The target is the Por secretion system C-terminal sorting domain-containing protein of Maribacter ulvicola.

Target sequence: MLFMVVSVGLYAQDTIHINNLPNDEISGFKLYPNPVIADIVYVTSQHNTLKEVKIYNVFGELVLNEKLTAKAMNISKLSPGVYVVQVTEQGKSITRKLVVK

Starting nanobody, numbered sequentially along its chain: QVQLVESGGGLVQPGGSLRLSCVASGFTSNNESINWFRQAPGKEREFVAGVNILIDLTYYADSVKGRFTVSRDDAKNTVYLQMNSLKPEDTGVYYCKRRLFFSNFGLWGQGTQVTVSS

Computed backbone of the complex, before any changes:
């Protein structure tokens, strides 16, 4: 007598999940100040090596892409608003919300 | 088989309300932005309202702020646009666009007509 086992395998299929990048994997990561009022934001980590900083608007469009060797990043070209910041350091990535006032 | 289908458009008098739906099928992500745009005849497509799922943020064009509300039902993979206090200026074809962060993947629906006239 077959009971409830037959349908177990169907619930995990048919949906494409697209996620190409890891999150929250950079030790000691800080992005400050946040909110930022001036034209400068600091992007730091435990090791402070070369970082690729990508900033996206809320629509997912890339609006700033910079290879950062210093801690300070000039954001004067960003209008006030909310942004998504993705930072990659030594193959590890982290994502943060940035509020520009 | 990935698609977006907008629905809920129609003819309404000024001051009325409509609720638009944008249903996605064959596709889900927690790294996306879902946005409503509209296009009136002879004009360019303009942003109306949207939601960024990655940072859990809703946002609105100045022309609709306070009148339109974006909401979502994750179980149905659906985003809604509640349109209140409609004006003739809100007339147009409303499109839903879904875009994934960190990729070039984006998808438009076919649109739903909204007509506000007395």
């Amino acid at each position: 007598m077959l009971f409830m086992v037959v349908s177990v395998g169907l619930y995990a299929q048919d949906t494409i999940h697209i996620n190409n990048l890891p999150n929250d994997e950079i030790s000691g990561f800080k992005l400050y100040p946040n909110p930022v009022i001036a034209d400068i934001v600091y992007v730091t980590s435990q090791h402070n090596t070369l970082k690729e900083v990508k900033i996206y608007n809320v629509f997912g469009e890339l609006v700033l892409n910079e290879k950062l060797t210093a801690k300070a990043m000039n954001i004067s070209k960003l209008s006030p608003g909310v942004y998504v910041v993705q930072v990659t350091e030594q193959g590890k990535s982290i994502t943060r919300k940035l509020v520009v006032k | 088989q990935v698609q977006l289908v907008e629905s809920g458009g129609g003819l309404v008098q000024p001051g009325g309300s409509l609720r638009l739906s944008c249903v996605a099928s064959g596709f889900t992500s927690n790294n996306e932005s879902i946005n409503w745009f509209r296009q009136a005849p002879g004009k360019e497509r303009e942003f109306v309202a949207g939601v960024n799922i990655l940072i859990d943020l809703t946002y609105y064009a100045d022309s609709v702020k306070g009148r339109f509300t974006v909401s979502r039902d994750d179980a149905k993979n659906t985003v809604y646009l509640q349109m209140n206090s409609l004006k003739p200026e809100d007339t147009g074809v409303y499109y839903c666009k879904r875009r994934l962060f960190f990729s070039n993947f984006g998808l438009w629906g076919q649109g739903t007509q909204v007509t506000v006239s007395s």

All structures and outcomes here are computed predictions, and none has been measured experimentally.

## Mutant 1: Phe27Trp

Phe27, in the binder's CDR1, only grazes target Thr15. Relative to the starting design, Phe27Trp is predicted to give a roughly equivalent binder. The pose shifts and the larger ring rests against target Ile16 with no evident benefit, so the starting design remains the incumbent.

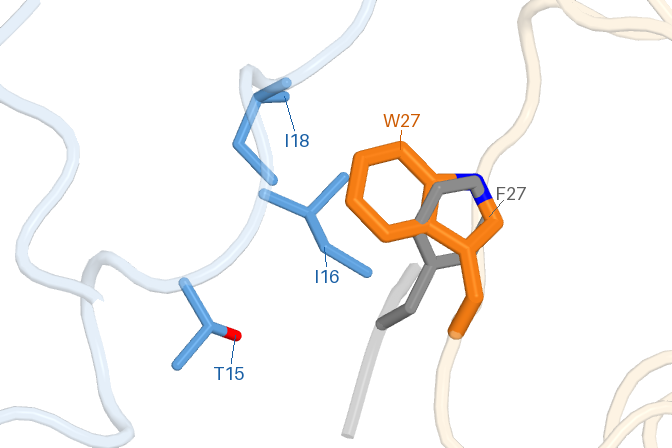
Phe27Trp, with the old side chain gray, the new one orange, and target Thr15, Ile16 and Ile18 blue. Each close-up shows one of several predicted models, with close polar atoms joined by dashes; some don't hold up in repeat predictions, and the text doesn't count them.

## Mutant 2: Ser33Val and Leu57Pro

Ser33 in CDR1 hydrogen-bonds to the backbone of target Val58 and touches target Phe59, while Leu57 in CDR2 meets target Val82. This mutant probably binds far less strongly. The model cannot place it reliably. Valine lacks the hydroxyl and proline may distort CDR2, but their effects cannot be separated.

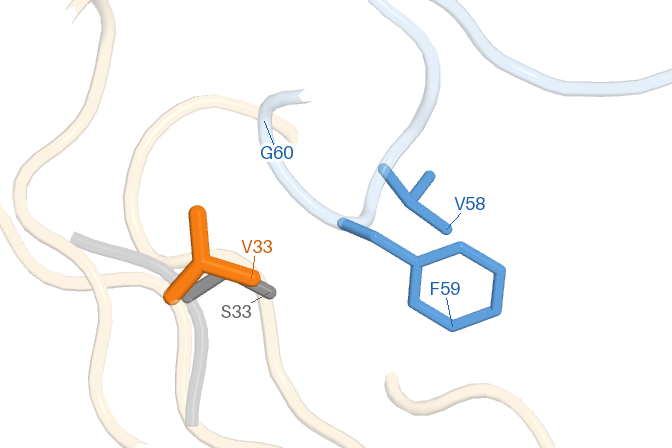
Ser33Val laid onto the earlier pose, with target Val58, Phe59 and Gly60.

## Mutant 3: Tyr59Phe

The binder's Tyr59, in CDR2, lies against target Val58 and Phe59 and hydrogen-bonds to the Val58 backbone. Tyr59Phe seems to diminish predicted affinity. No dependable complex emerges, but since only the hydroxyl is removed, its hydrogen bond likely matters.

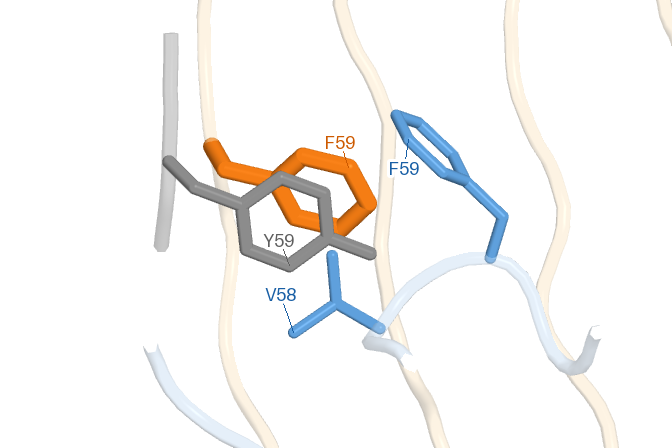
Tyr59Phe beside target Val58 and Phe59.

## Mutant 4: Phe102Gly

Phe102 in CDR3 sits against target Tyr56 and Gln86. The model says Phe102Gly weakens the interface. The binding mode becomes uncertain, plausibly because glycine gives up the aromatic packing and loosens the loop.

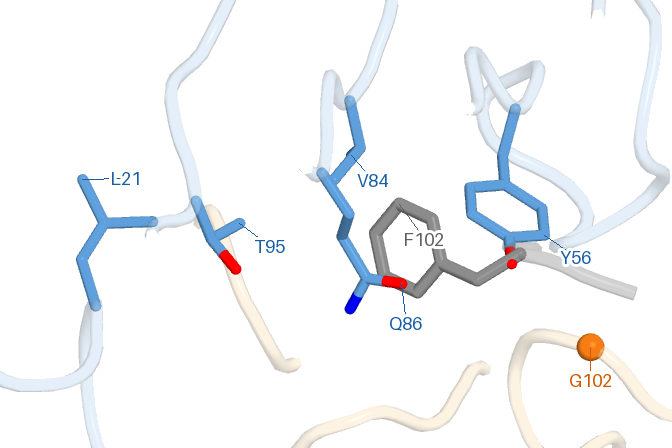
Phe102Gly with target Leu21, Tyr56, Val84, Gln86 and Thr95.

## Mutant 5: Tyr59Arg and Phe105Leu

Binder Tyr59 bonds to the target's Val58 backbone, whereas Phe105 in CDR3 has no consistent target partner. By the model's reckoning, this mutant is a weaker binder than the incumbent. Its placement is unresolved. Losing the tyrosine could be enough, given Tyr59Phe, though Phe105Leu may contribute.

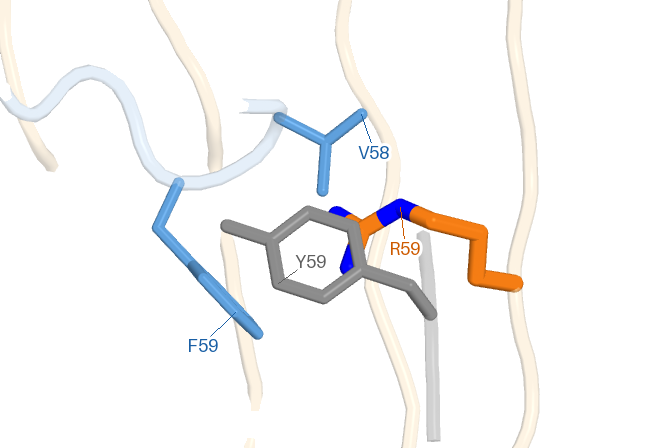
Tyr59Arg beside target Val58 and Phe59.

## Mutant 6: Phe102Thr

Consider Phe102Thr, which replaces the CDR3 ring touching target Tyr56 and Gln86. Relative to the incumbent, predicted affinity is sharply lowered. There is no reliable pose. Threonine, like glycine, is probably too small to cover this patch, but the contacts do not explain why it fares worse.

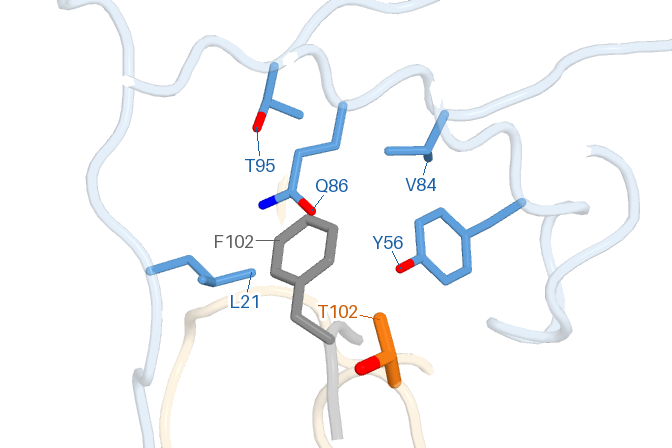
Phe102Thr laid onto the earlier pose, near target Tyr56, Val84 and Gln86.

## Mutant 7: Tyr59Val

This substitution puts a short, branched side chain where binder Tyr59 meets target Val58 and Phe59. Relative to the incumbent, Tyr59Val is predicted to make a poorer binder. The model settles on no clear arrangement, presumably because valine supplies neither the reach nor the hydroxyl.

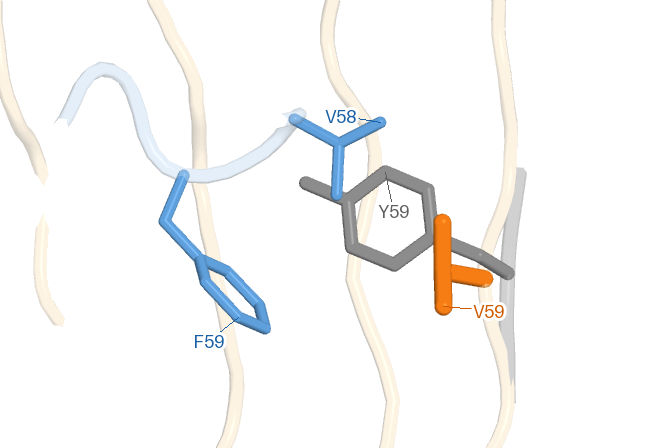
Tyr59Val laid onto the earlier pose, with target Val58 and Phe59.

## Mutant 8: Leu57Lys

Leu57 in CDR2 makes a nonpolar contact with target Val82. The Leu57Lys mutant probably binds much less strongly, and its modelled position is uncertain. A charged amine is likely a poor match for a valine surface, which cannot compensate it for lost water.

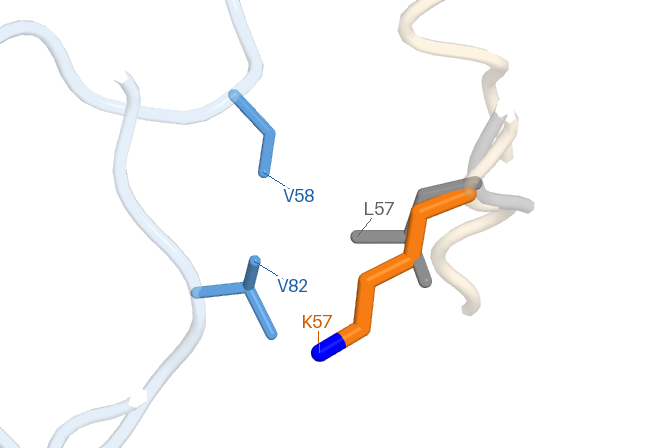
Leu57Lys laid onto the earlier pose, with target Val58 and Val82.

## Mutant 9: Phe101Met

Phe101 in CDR3 contacts target Tyr56, Gly60 and Val84. Phe101Met seems to enhance predicted affinity greatly, and this mutant becomes the incumbent. Methionine keeps the same partners, while the pose shifts and binder Phe102 also reaches target Val84. A flexible nonpolar chain may fit here better than a rigid ring, letting its neighbor settle closer.

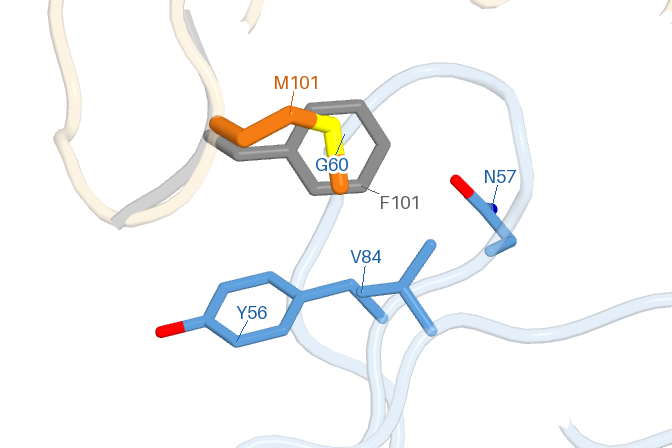
Phe101Met, with the old binder laid onto the new pose, near target Tyr56, Asn57, Gly60 and Val84.

## Mutant 10: Leu54Val and Tyr59Leu

In the incumbent's CDR2, Leu54 touches target Leu21, and Tyr59 engages target Val58 and Phe59. The model says this pair of substitutions weakens the interface.

In a shifted pose, binder Val54 skims target Val84 and Thr95, Leu59 retains only packing against target Val58, and binder Arg99 leaves target Glu61. Backbone hydrogen bonds appear from binder Gly26 to target Ile16, and from binder Thr28 to target Ile16 and Ile18. These apparently cannot offset the losses, among which the tyrosine's hydrogen bond is a likely but unisolated factor.

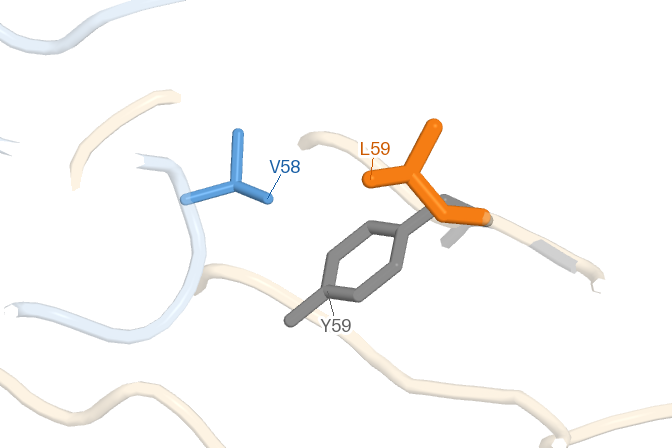
Tyr59Leu beside target Val58, with the old binder laid onto the new pose.

## Mutant 11: Arg99Val

Arg99 in CDR3 lies along target Gly60 and Glu61 and hydrogen-bonds to the Gly60 backbone. By the model's reckoning, Arg99Val gives a stronger binder than the incumbent, and it is carried forward. The pose shifts, leaving valine in faint contact with target Phe59 and Gly60. The contacts do not explain the gain; perhaps confining a long, charged side chain costs more than its hydrogen bond returns.

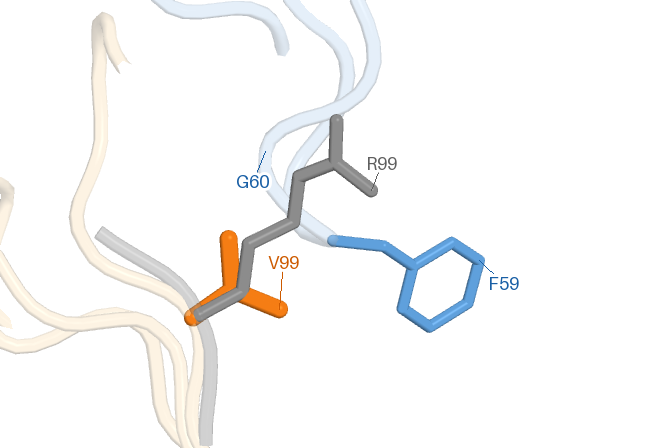
Arg99Val near target Phe59 and Gly60, with the old binder laid onto the new pose.

## Mutant 12: Tyr59Thr

Consider Tyr59Thr, which shortens the CDR2 side chain bonded to the target's Val58 backbone. Relative to the incumbent, computed affinity is lowered. The binder shifts, and threonine makes no lasting target contact. Its hydroxyl presumably sits too near its own backbone to stand in for tyrosine's.

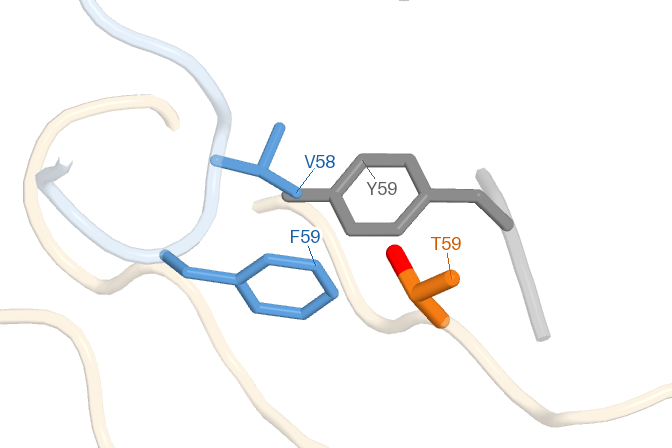
Tyr59Thr beside target Val58 and Phe59.

## Mutant 13: Ser33His

Binder Ser33 tucks against target Phe59 while bonding to the target's Val58 backbone. Relative to the incumbent, Ser33His is predicted to make a much poorer binder. No trustworthy pose results. Histidine can form hydrogen bonds, but its ring is probably too bulky for this space.

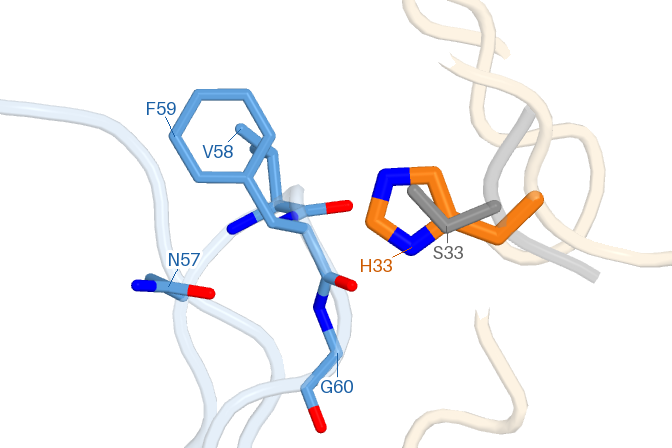
Ser33His laid onto the earlier pose, with target Asn57, Val58, Phe59 and Gly60.

## Mutant 14: Ser33Glu and Phe102Leu

Binder Ser33 engages target Val58 and Phe59, and binder Phe102 now covers target Tyr56, Val84 and Gln86. This mutant probably binds far less strongly, and the model leaves its orientation unresolved. Charged glutamate cannot donate a hydrogen bond as serine can, and leucine offers less surface than phenylalanine. Either or both could be responsible.

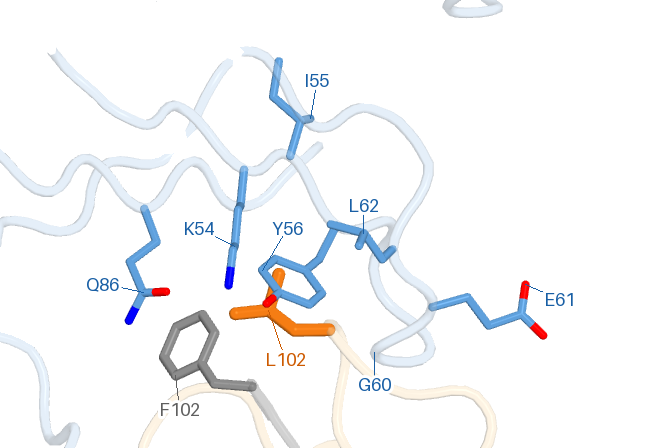
Phe102Leu laid onto the earlier pose, near target residues including Tyr56, Gly60 and Gln86.

## Mutant 15: Tyr59Ser

Here serine replaces the CDR2 tyrosine that contacts target Val58 and Phe59. Tyr59Ser seems to diminish predicted affinity severely. The pose moves and serine merely brushes target Val58, again suggesting that the hydroxyl needs the ring to position it.

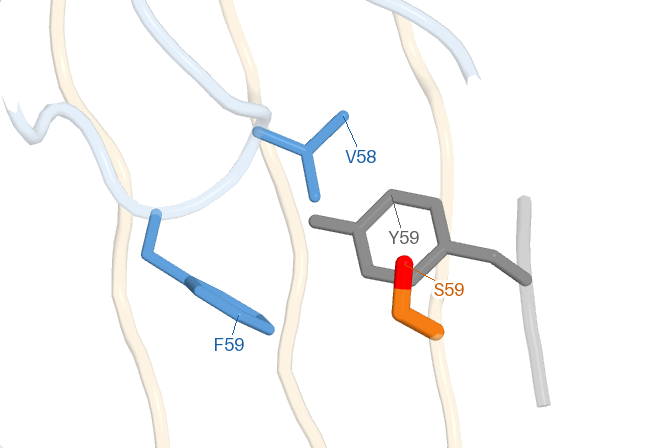
Tyr59Ser beside target Val58 and Phe59.

## Mutant 16: Leu54Ala and Ser103Thr

Leu54 in CDR2 now only skims target Val84 and Thr95, and Ser103 in CDR3 has no stable target contact. The model says these substitutions strengthen the interface, and both join the incumbent.

Binder Ala54 keeps the same light contacts, and Thr103 grazes target Asn20. As the pose shifts, binder Thr28 gains backbone-to-backbone hydrogen bonds with target Ile16 and Ile18, plus a hydrogen bond to target His17. The benefit may therefore come indirectly through CDR1, and neither substitution can be credited alone.

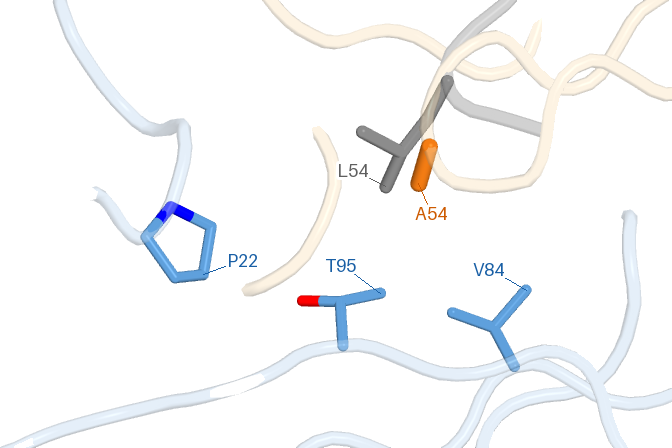
Leu54Ala with target Pro22, Val84 and Thr95.

## Mutant 17: Met101Gln

Met101 in CDR3 nestles against target Tyr56, Gly60 and Val84, and its backbone hydrogen-bonds to target Asn20. By the model's reckoning, Met101Gln gives a far weaker binder than the incumbent. The complex is no longer well defined. Glutamine is similar in length and flexibility, so its polar amide is the likely mismatch with this largely nonpolar patch.

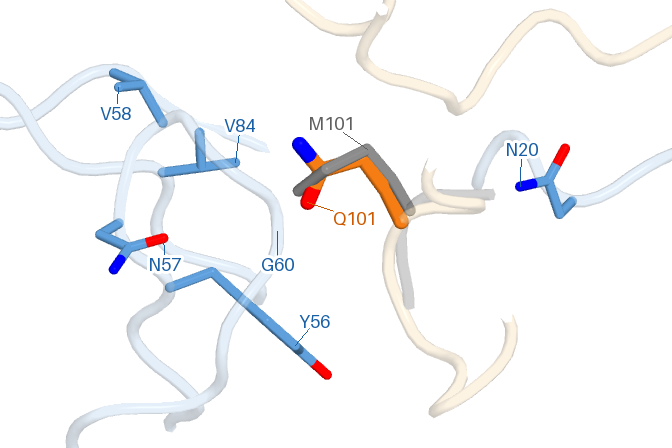
Met101Gln laid onto the earlier pose, near target Asn20, Tyr56, Gly60 and Val84.

## What the predictions favor

The best design is mutant 16, which carries Leu54Ala, Arg99Val, Phe101Met and Ser103Thr. It is predicted to bind far better than the start, with a confidently modelled interface.

Final sequence: QVQLVESGGGLVQPGGSLRLSCVASGFTSNNESINWFRQAPGKEREFVAGVNIAIDLTYYADSVKGRFTVSRDDAKNTVYLQMNSLKPEDTGVYYCKRVLMFTNFGLWGQGTQVTVSS

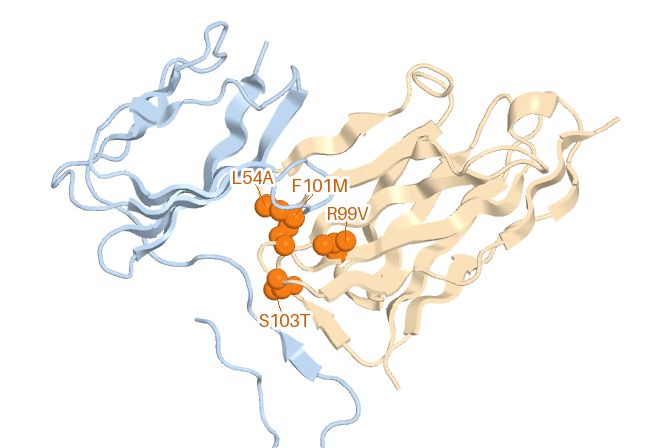
The final complex, with the target pale blue, the binder pale orange and side chains changed from the start as orange spheres.

The predictions favor a binder that grips the target's Val58–Gly60 loop. Binder Ser33, Asn52 and Tyr59 hydrogen-bond to the Val58 backbone, while binder Ser33, Asn35 and framework Phe47 meet target Phe59. Position 33 appears to need a small hydrogen-bond donor, and position 59 both ring and hydroxyl.

On the target's strands, the predictions favor nonpolar side chains: flexible Met101 and aromatic Phe102 over target Tyr56 and Val84, Ile55 against target Val84 and Lys97, and Leu57 against target Val82. Valine is preferred to arginine at binder position 99, and Ala54 with Thr103 is favored as a pair. CDR1 completes the modelled interface, pairing the Gly26 and Thr28 backbones with the target's Ile16–Ile18 strand and bonding through residues 29–31 to the target's Asn19–Leu21 loop.

The predictions argue against replacing binder Tyr59, enlarging Ser33, shrinking Phe102, or putting lysine at position 57 or a polar amide at position 101.